Side-chain edits in a minibinder against a release factor 3 domain protein

The target is a bacterial peptide chain release factor 3 C-terminal domain-containing protein: MGLHDTGNFKIGDTFTEGEKLKFTGIPSFAPEQFRYIENADPLKFKQLAKGVDQLMDEGVAQLFVSSLNGRKIIGTVGALQFEVIQYRLEHEYNAACRWEPISIYKACWIESDNAAQLADFKRRKHTNMAVDKHGRDVFLADTSYGLALAQENFKDIRFHFTSEF

The starting binder is a helical minibinder of 84 residues: SSELEQVLQALEALAARSGSVEEVLAAVLRRKREVEEAAGGRSTPEVRRARRMLANQQITVQARPSLRALKKFLAYARRRLDAQ

The two are predicted to dock like this:
Amino acid sequence: MGLHDTGNFKIGDTFTEGEKLKFTGIPSFAPEQFRYIENADPLKFKQLAKGVDQLMDEGVAQLFVSSLNGRKIIGTVGALQFEVIQYRLEHEYNAACRWEPISIYKACWIESDNAAQLADFKRRKHTNMAVDKHGRDVFLADTSYGLALAQENFKDIRFHFTSEF
Amino acid sequence: SSELEQVLQALEALAARSGSVEEVLAAVLRRKREVEEAAGGRSTPEVRRARRMLANQQITVQARPSLRALKKFLAYARRRLDAQ
Repeated sequence: MGLHDTGNFKIGDTFTEGEKLKFTGIPSFAPEQFRYIENADPLKFKQLAKGVDQLMDEGVAQLFVSSLNGRKIIGTVGALQFEVIQYRLEHEYNAACRWEPISIYKACWIESDNAAQLADFKRRKHTNMAVDKHGRDVFLADTSYGLALAQENFKDIRFHFTSEF
Repeated sequence: SSELEQVLQALEALAARSGSVEEVLAAVLRRKREVEEAAGGRSTPEVRRARRMLANQQITVQARPSLRALKKFLAYARRRLDAQ
């Protein structure tokens, strides 16, 4: 099957897949903890932006951009990953960050075949909306009660709790 | 925090007794399987905490190319925790 065309397509795909897997060898997990990431060195904005972008591509944590204030939010499975990110920014990208608290219960990737309901949800929940690195709509629920109410009131919206759906 | 301290302590202990980062990862994955088997499908607060802590360990280890790199990171993280 691949033997007839092995020379042109599979070699290129194999290198790309191998490099991608090496950089993204960490499975995507549902984020459990959230913090704002802020630049701590005014001379290093570009280095920080590059480092965050590349670290999120590796799947070490997840990046959200708040629709309310445009600030960057990092979601992790646990508190140690904030230290991992900070360490790598410092040692691999010559950048510095600091963390600020945010009250988020869960991140939910939302989608719907009902475009009107999705637009209504995004409008009504604007202060809790974000986009991920790929431009997908994310609802950053403040509380478990608020999430349950959102699910009850918007039954045509599918709420996913990982970025893999 | 107690959870961060426990995660760090667990990785420090695994790194100290392992010959490679692959051995540390295998130990974390083994413990994850043991937790799921003991839980039997239940999702209590204790099980969710264990899952979170072990996922944190797994991702931390997978982000390091070698045992030396893992140990350097753990020393950094320990210094940060102790300064608080």

The site centres on a target helix that presents nonpolar Ala79, Leu80 and Val84, aromatic Tyr87, and polar or charged Gln81, Glu83, Gln86 and Arg88. Beside it, target loops offer Ile26, Phe29 and Val77, and a strand supplies Glu32. The starting binder's third helix spans the site, with Ala55 and Ile59 against the loops and Arg52 paired with target Glu32. Its first and fourth helices meet the target helix. All structures and binding effects here are computed estimates that experiments would have to confirm.

The first design changes binder Arg80 to Glu. The variant shows greatly reduced predicted binding compared with the starting binder. Arg80, on the fourth helix, forms a salt bridge with target Glu83 and a hydrogen bond to target Gln86. Glutamate would put a negative charge beside that acidic partner, so repulsion is a likely cause, although the variant cannot be placed reliably on the target. The starting binder remains the running best.

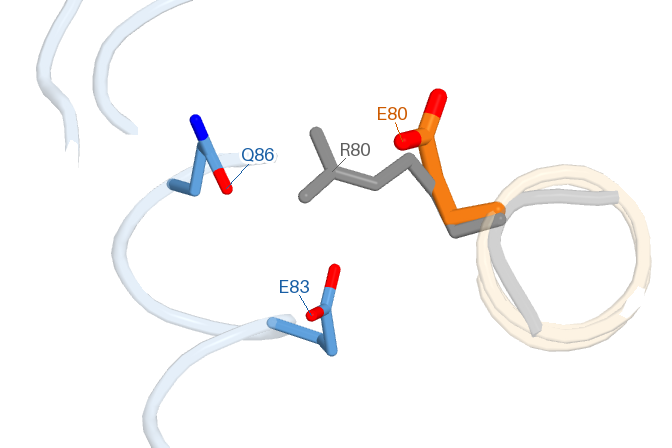
Arg80 to Glu is overlaid on the earlier pose near target Glu83 and Gln86, with the old side chain gray, the new one orange and target residues blue. The close-ups each come from a single predicted structure, whose polar contacts are dashed; only those that persist from model to model count as bonds in the text.

The next design combines Ala55 to Leu with Arg80 to Glu. This binder is predicted to underperform the running best by a wide margin. Ala55 rests against target Phe29 and Val77, but the modelled complex is too uncertain to show where leucine would sit. The charge reversal is damaging enough alone, so the result says little about position 55. The pair is dropped.

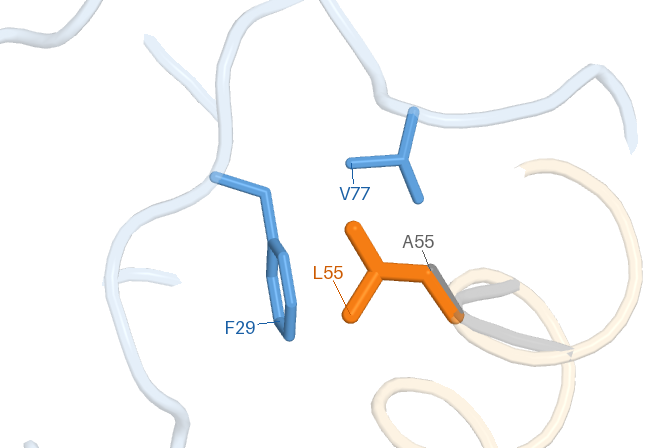
Ala55 to Leu is overlaid on the earlier pose beside target Phe29 and Val77.

Another design pairs Leu4 to Phe with Tyr76 to Asp. Its modelled grip on the target loosens sharply. In the running best, Leu4 on the first helix touches target Ala79 and Leu80, while Tyr76 on the fourth lies against target Tyr87. No dependable bound arrangement emerges for the variant. Phenylalanine may crowd its neighbours, or aspartate may forfeit useful ring packing, but the effects cannot be separated. Neither edit is kept.

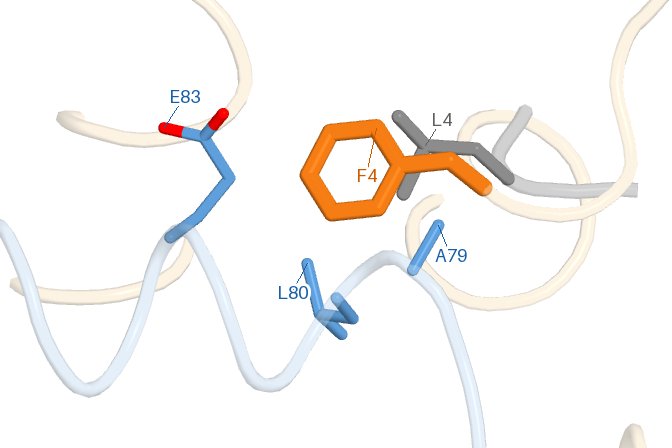
Leu4 to Phe is superimposed on the earlier pose with target Ala79, Leu80 and Glu83.

With Ala55 to Tyr and Phe73 to Tyr together, predicted binding is far worse than that of the running best. Binder Phe73, on the fourth helix, sits among target Leu80, Glu83, Val84 and Tyr87, and binder Ala55 faces target Phe29 and Val77. Both edits bring a hydroxyl toward largely nonpolar surfaces, and the one at 55 adds considerable bulk. Either could be costly, and the variant's placement is too doubtful to tell. Both are discarded.

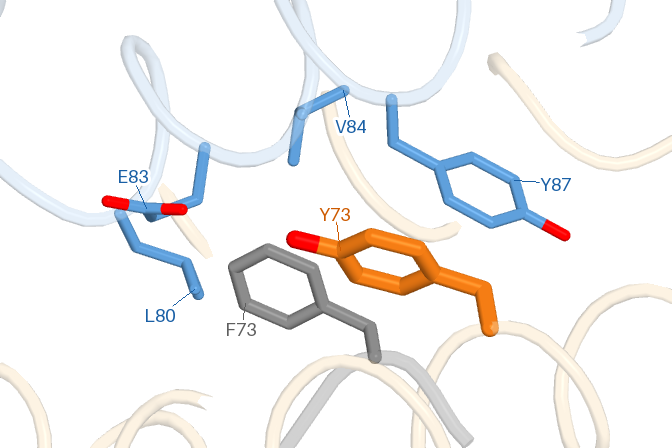
Phe73 to Tyr is shown with target Leu80, Glu83, Val84 and Tyr87.

The following design changes Leu29 to Glu on the binder's second helix. The computed consequence is strengthened binding. Neither side chain makes a lasting contact with the target. Elsewhere, binder Tyr76 gains packing against target His91, while Asn56 loses a backbone hydrogen bond to target Gln81 and Ile59 loses touch with target Ile26. These contacts do not explain the gain, which is presumably indirect. Glu29 is carried forward in the new running best.

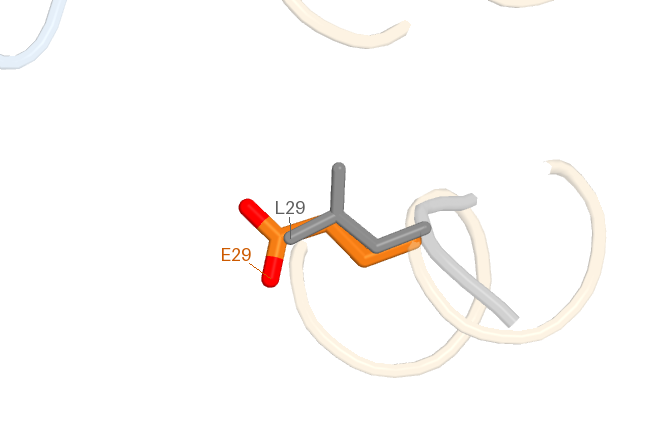
Leu29 to Glu is shown with no target residue near enough to draw.

On that background, the Asn56 to Leu variant shows much lower predicted binding. In the running best, Asn56 on the third helix lies against target Gly78 and Leu80 and hydrogen bonds to the backbone of the latter. Leucine is similar in size but cannot make that bond, which suggests that the start of the target helix needs a polar partner. The variant has no trustworthy bound structure to confirm this, and the edit is dropped.

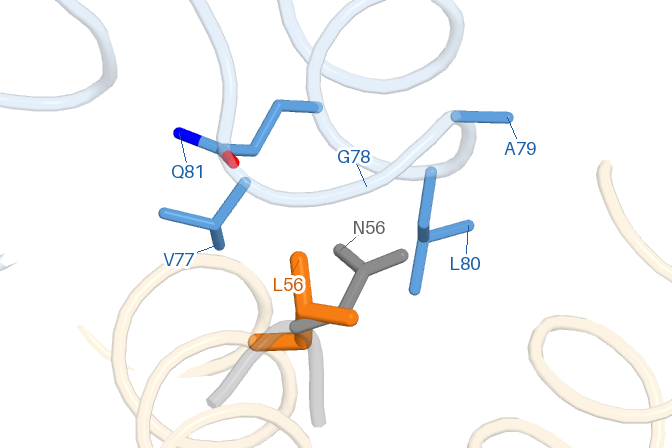
Asn56 to Leu appears beside target Val77, Gly78, Ala79, Leu80 and Gln81.

Next, Val7 to Arg alters the first helix. The binder is expected to fall far short of the running best. Val7 makes a nonpolar contact with target Leu80, and a long, charged side chain is probably a poor match for that surface. Where the arginine would go is unclear, because the prediction offers no convincing way to seat the variant. Valine stays.

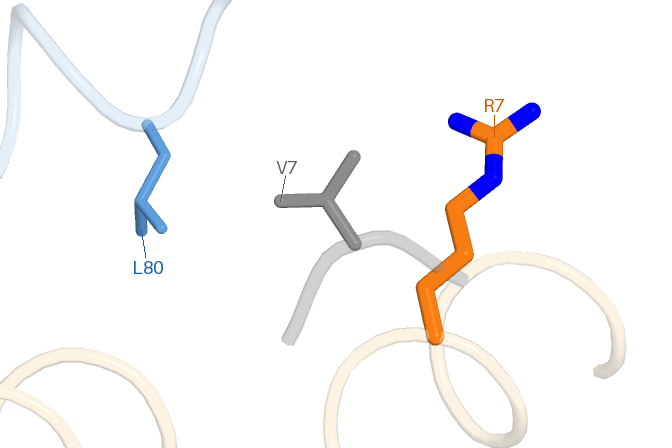
Val7 to Arg is overlaid on the earlier pose next to target Leu80.

Ala55 to Leu is then tried as a single edit to the running best. The predicted grip on the target tightens. Alanine touches only target Val77 in this background, whereas leucine reaches target Pro27, Phe29 and Val77. Binder Gln58 also comes against target Pro27, though Asn56 no longer packs with target Leu80. The larger aliphatic side chain appears to fill a nonpolar patch that alanine only partly covers. Leu55 joins Glu29 in the running best.

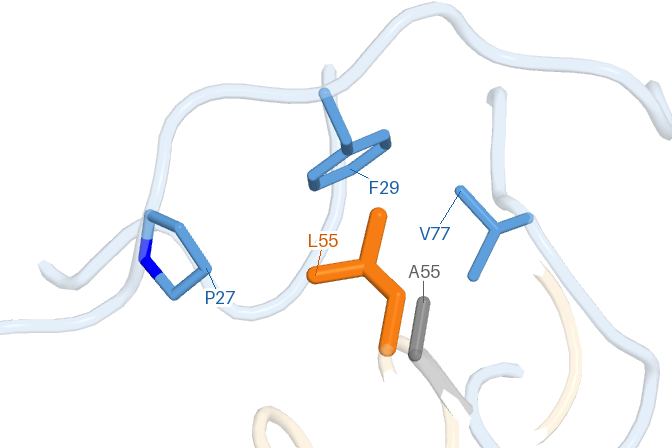
Ala55 to Leu is drawn with target Pro27, Phe29 and Val77.

After Tyr76 to Phe, computed binding is much worse than that of the running best. Both rings lie against target Tyr87, so the contacts leave the drop unexplained. The only chemical difference is the hydroxyl, which may be useful near the polar side chains on this stretch of the target helix. Tyr76 is retained.

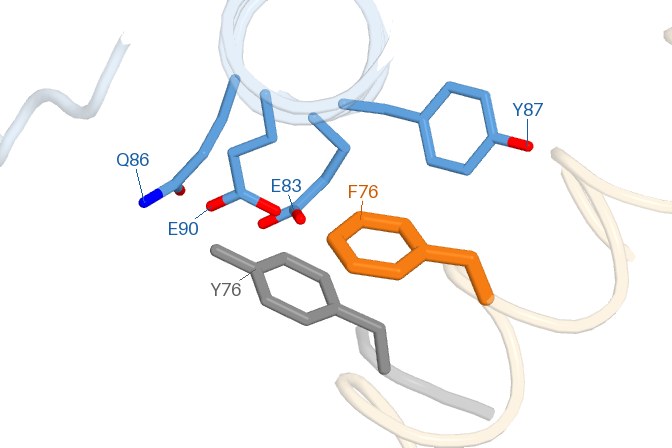
Tyr76 to Phe is shown alongside target Glu83, Gln86, Tyr87 and Glu90.

The next design makes neighbouring edits on the third helix, Leu55 to Trp and Gln58 to Met. The predicted consequence is severely weakened binding. Tryptophan keeps target Pro27 and Phe29 but misses Val77, and methionine gives up the contact that Gln58 has with target Pro27. The binder shifts: Asn56 regains target Leu80, Ile59 leaves target Val60, and Gln62 loses its hydrogen bond to the backbone of target Gly25. Tryptophan may be too bulky here, though the methionine could share the blame. Neither is kept.

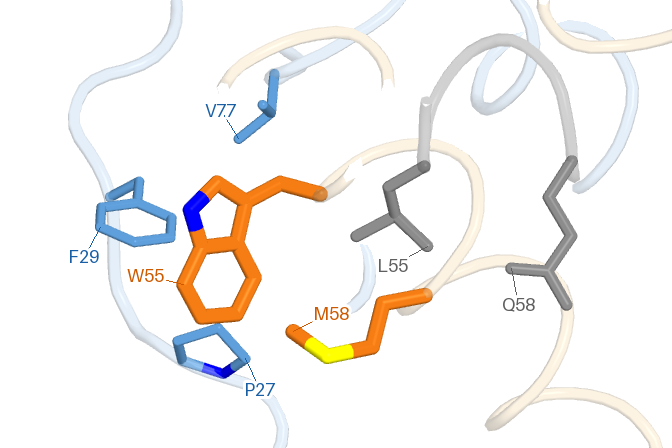
Leu55 to Trp and Gln58 to Met appear with target Pro27, Phe29 and Val77.

The Phe73 to Leu variant shows essentially unchanged binding in the prediction. Leucine holds on to target Val84 and Tyr87 but no longer reaches Leu80 or Glu83. Binder Asn56 and Thr60 gain hydrogen bonds to target Gln81. Meanwhile, Arg52 loses its salt bridge to target Glu32, and binder Asn56 and Gln58 lose packing with target Gly78 and Pro27, respectively. Gains and losses may cancel, and a smaller hydrophobic residue seems tolerable. The running best keeps Phe73.

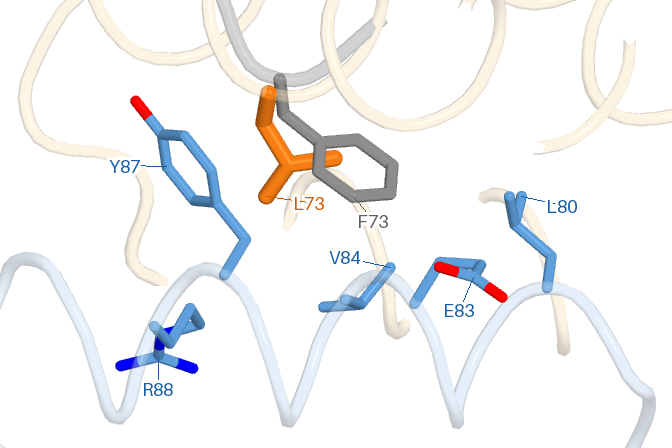
Phe73 to Leu is drawn with target Leu80, Glu83, Val84, Tyr87 and Arg88.

With Asn56 to Ser, the binder is predicted to outperform the running best. Asparagine at this stage rests against target Val77 and Gly78, while serine makes hydrogen bonds with target Gln81, including one involving the backbone. Binder Thr60 also bonds to that glutamine, and Arg64 settles against target Arg88. The Arg52 salt bridge, the Gln58 contact with target Pro27 and the Gln62 bond to target Gly25 are lost. Taken with the leucine result, this suggests that a small hydrogen-bonding residue suits position 56. Ser56 is carried forward.

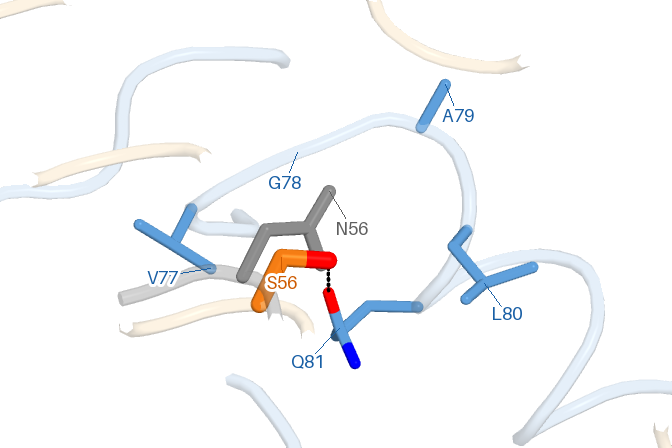
Asn56 to Ser is shown beside target Val77, Gly78, Ala79, Leu80 and Gln81.

The following design changes Ala69 to Glu on the fourth helix. The modelled grip neither tightens nor loosens appreciably. Alanine has no consistent target contact, glutamate only grazes target Tyr87, and binder Tyr76 slips off target His91. The position probably lies too near the rim for the new charge to matter much. The edit is not adopted.

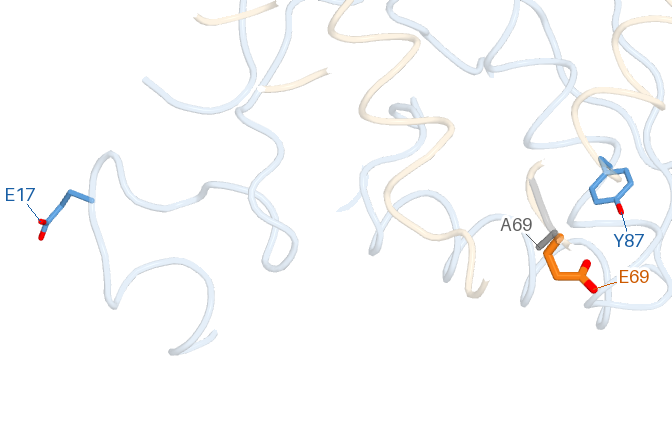
Ala69 to Glu appears with target Glu17 and Tyr87.

After Leu4 to Met together with Ile59 to Glu, predicted binding is worse than that of the running best. Methionine covers target Ala79 and Leu80 as leucine does. Ile59 nestles among target Ile26, Phe29, Val60 and Gln81, whereas glutamate merely brushes target Gly59 and Gln81. The binder moves, and its Tyr76 loses target His91. A charge in that mostly nonpolar pocket is a plausible cause, though this pair alone cannot establish it. The running best is unchanged.

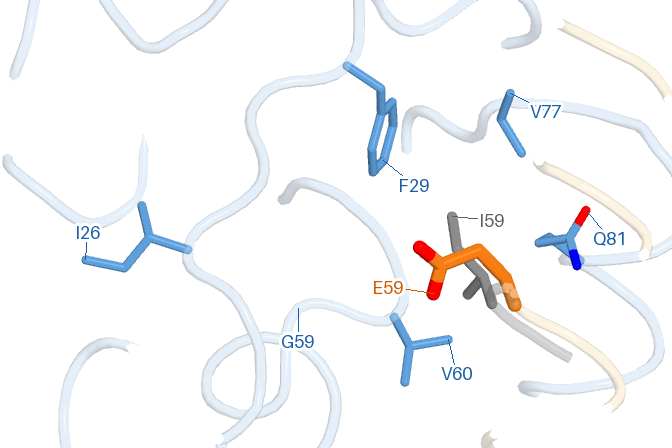
Ile59 to Glu is drawn with target Ile26, Phe29, Gly59, Val60, Val77 and Gln81.

Leu4 to Met is then made by itself. The computed consequence is preserved binding. Methionine keeps target Ala79 and Leu80 and extends to Glu83, while binder Val7 loses target Leu80 and binder Tyr76 loses target His91. Since methionine is about neutral alone, the previous loss most likely comes from Ile59 to Glu. The running best retains Leu4.

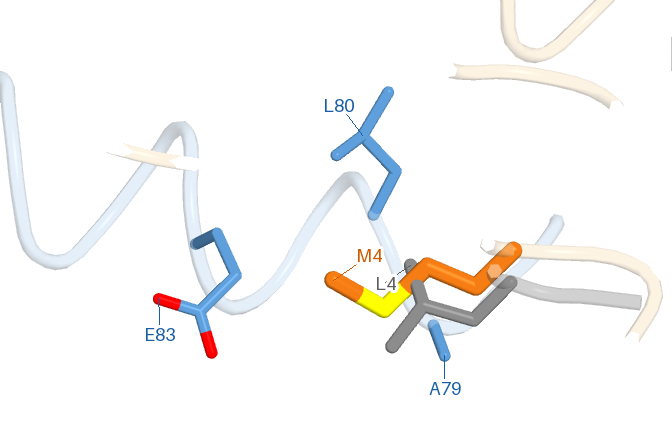
Leu4 to Met is shown next to target Ala79, Leu80 and Glu83.

Another design combines Gln62 to Met, on the third helix, with Arg64 to Phe, in the loop after it. The variant shows improved predicted binding. Gln62 touches target Ile26, and methionine adds target Phe23. Arg64 has a salt bridge to target Glu92 but sits against the like-charged target Arg88, whereas phenylalanine packs with target Val84, Tyr87 and Arg88. Binder Val21 and Leu25 also close onto target Phe23, and Gln58 returns to target Pro27. Broader nonpolar burial and relief of repulsion may both help, but neither edit can be credited alone. Both are kept.

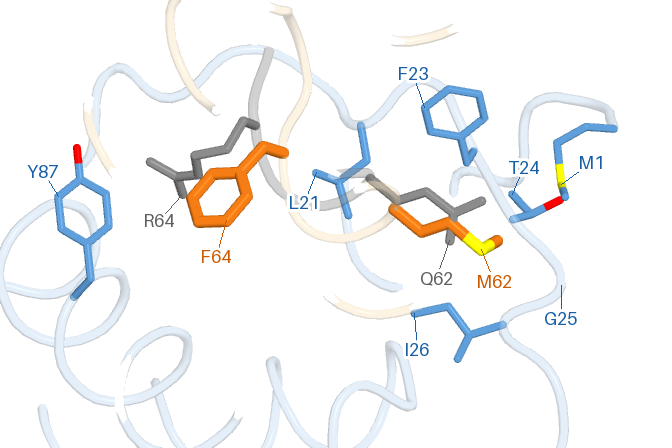
Gln62 to Met and Arg64 to Phe appear with target residues including Leu21, Phe23, Ile26 and Tyr87.

This design is the overall best and is predicted to bind far better than the starting binder. It carries Leu29 to Glu, Ala55 to Leu, Asn56 to Ser, Gln62 to Met and Arg64 to Phe.

Its sequence is: SSELEQVLQALEALAARSGSVEEVLAAVERRKREVEEAAGGRSTPEVRRARRMLLSQQITVMAFPSLRALKKFLAYARRRLDAQ

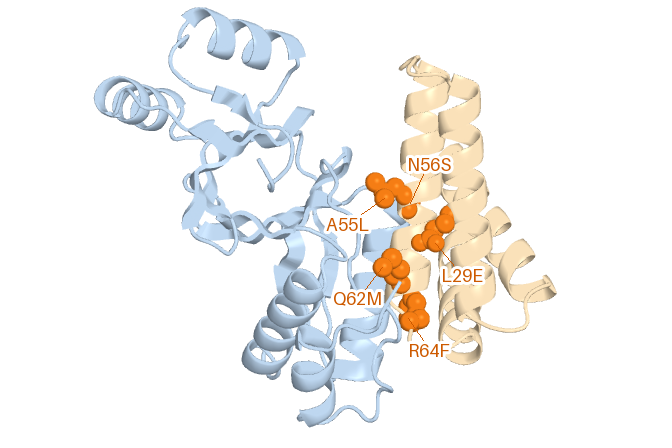
The whole final complex is shown with the target pale blue, the binder pale orange and the side chains that differ from the start as orange spheres.

The predictions favor a mostly nonpolar binding face with well-placed polar anchors. Against the target loops, that means aliphatic side chains such as binder Leu55 and Ile59. Along the target helix, it means hydrophobic residues at binder positions 4, 7 and 73, with methionine tolerated at 4 and leucine at 73. Binder Met62 and Phe64, favored as a pair, extend this face toward target Phe23 and Tyr87. The polar anchors are binder Ser56 and Thr60 at target Gln81, and binder Arg80 at target Glu83 and Gln86. Tyrosine is preferred at 76, and in the final complex it hydrogen bonds to target Glu90. Binder Glu29 is favored too, for reasons the contacts do not reveal.

The predictions argue against an acidic residue at binder position 80, a charge at 7 or probably at 59, leucine at 56, and removal of the hydroxyl at 76. Large aromatic residues at 55 also look risky, though they appear only alongside other edits.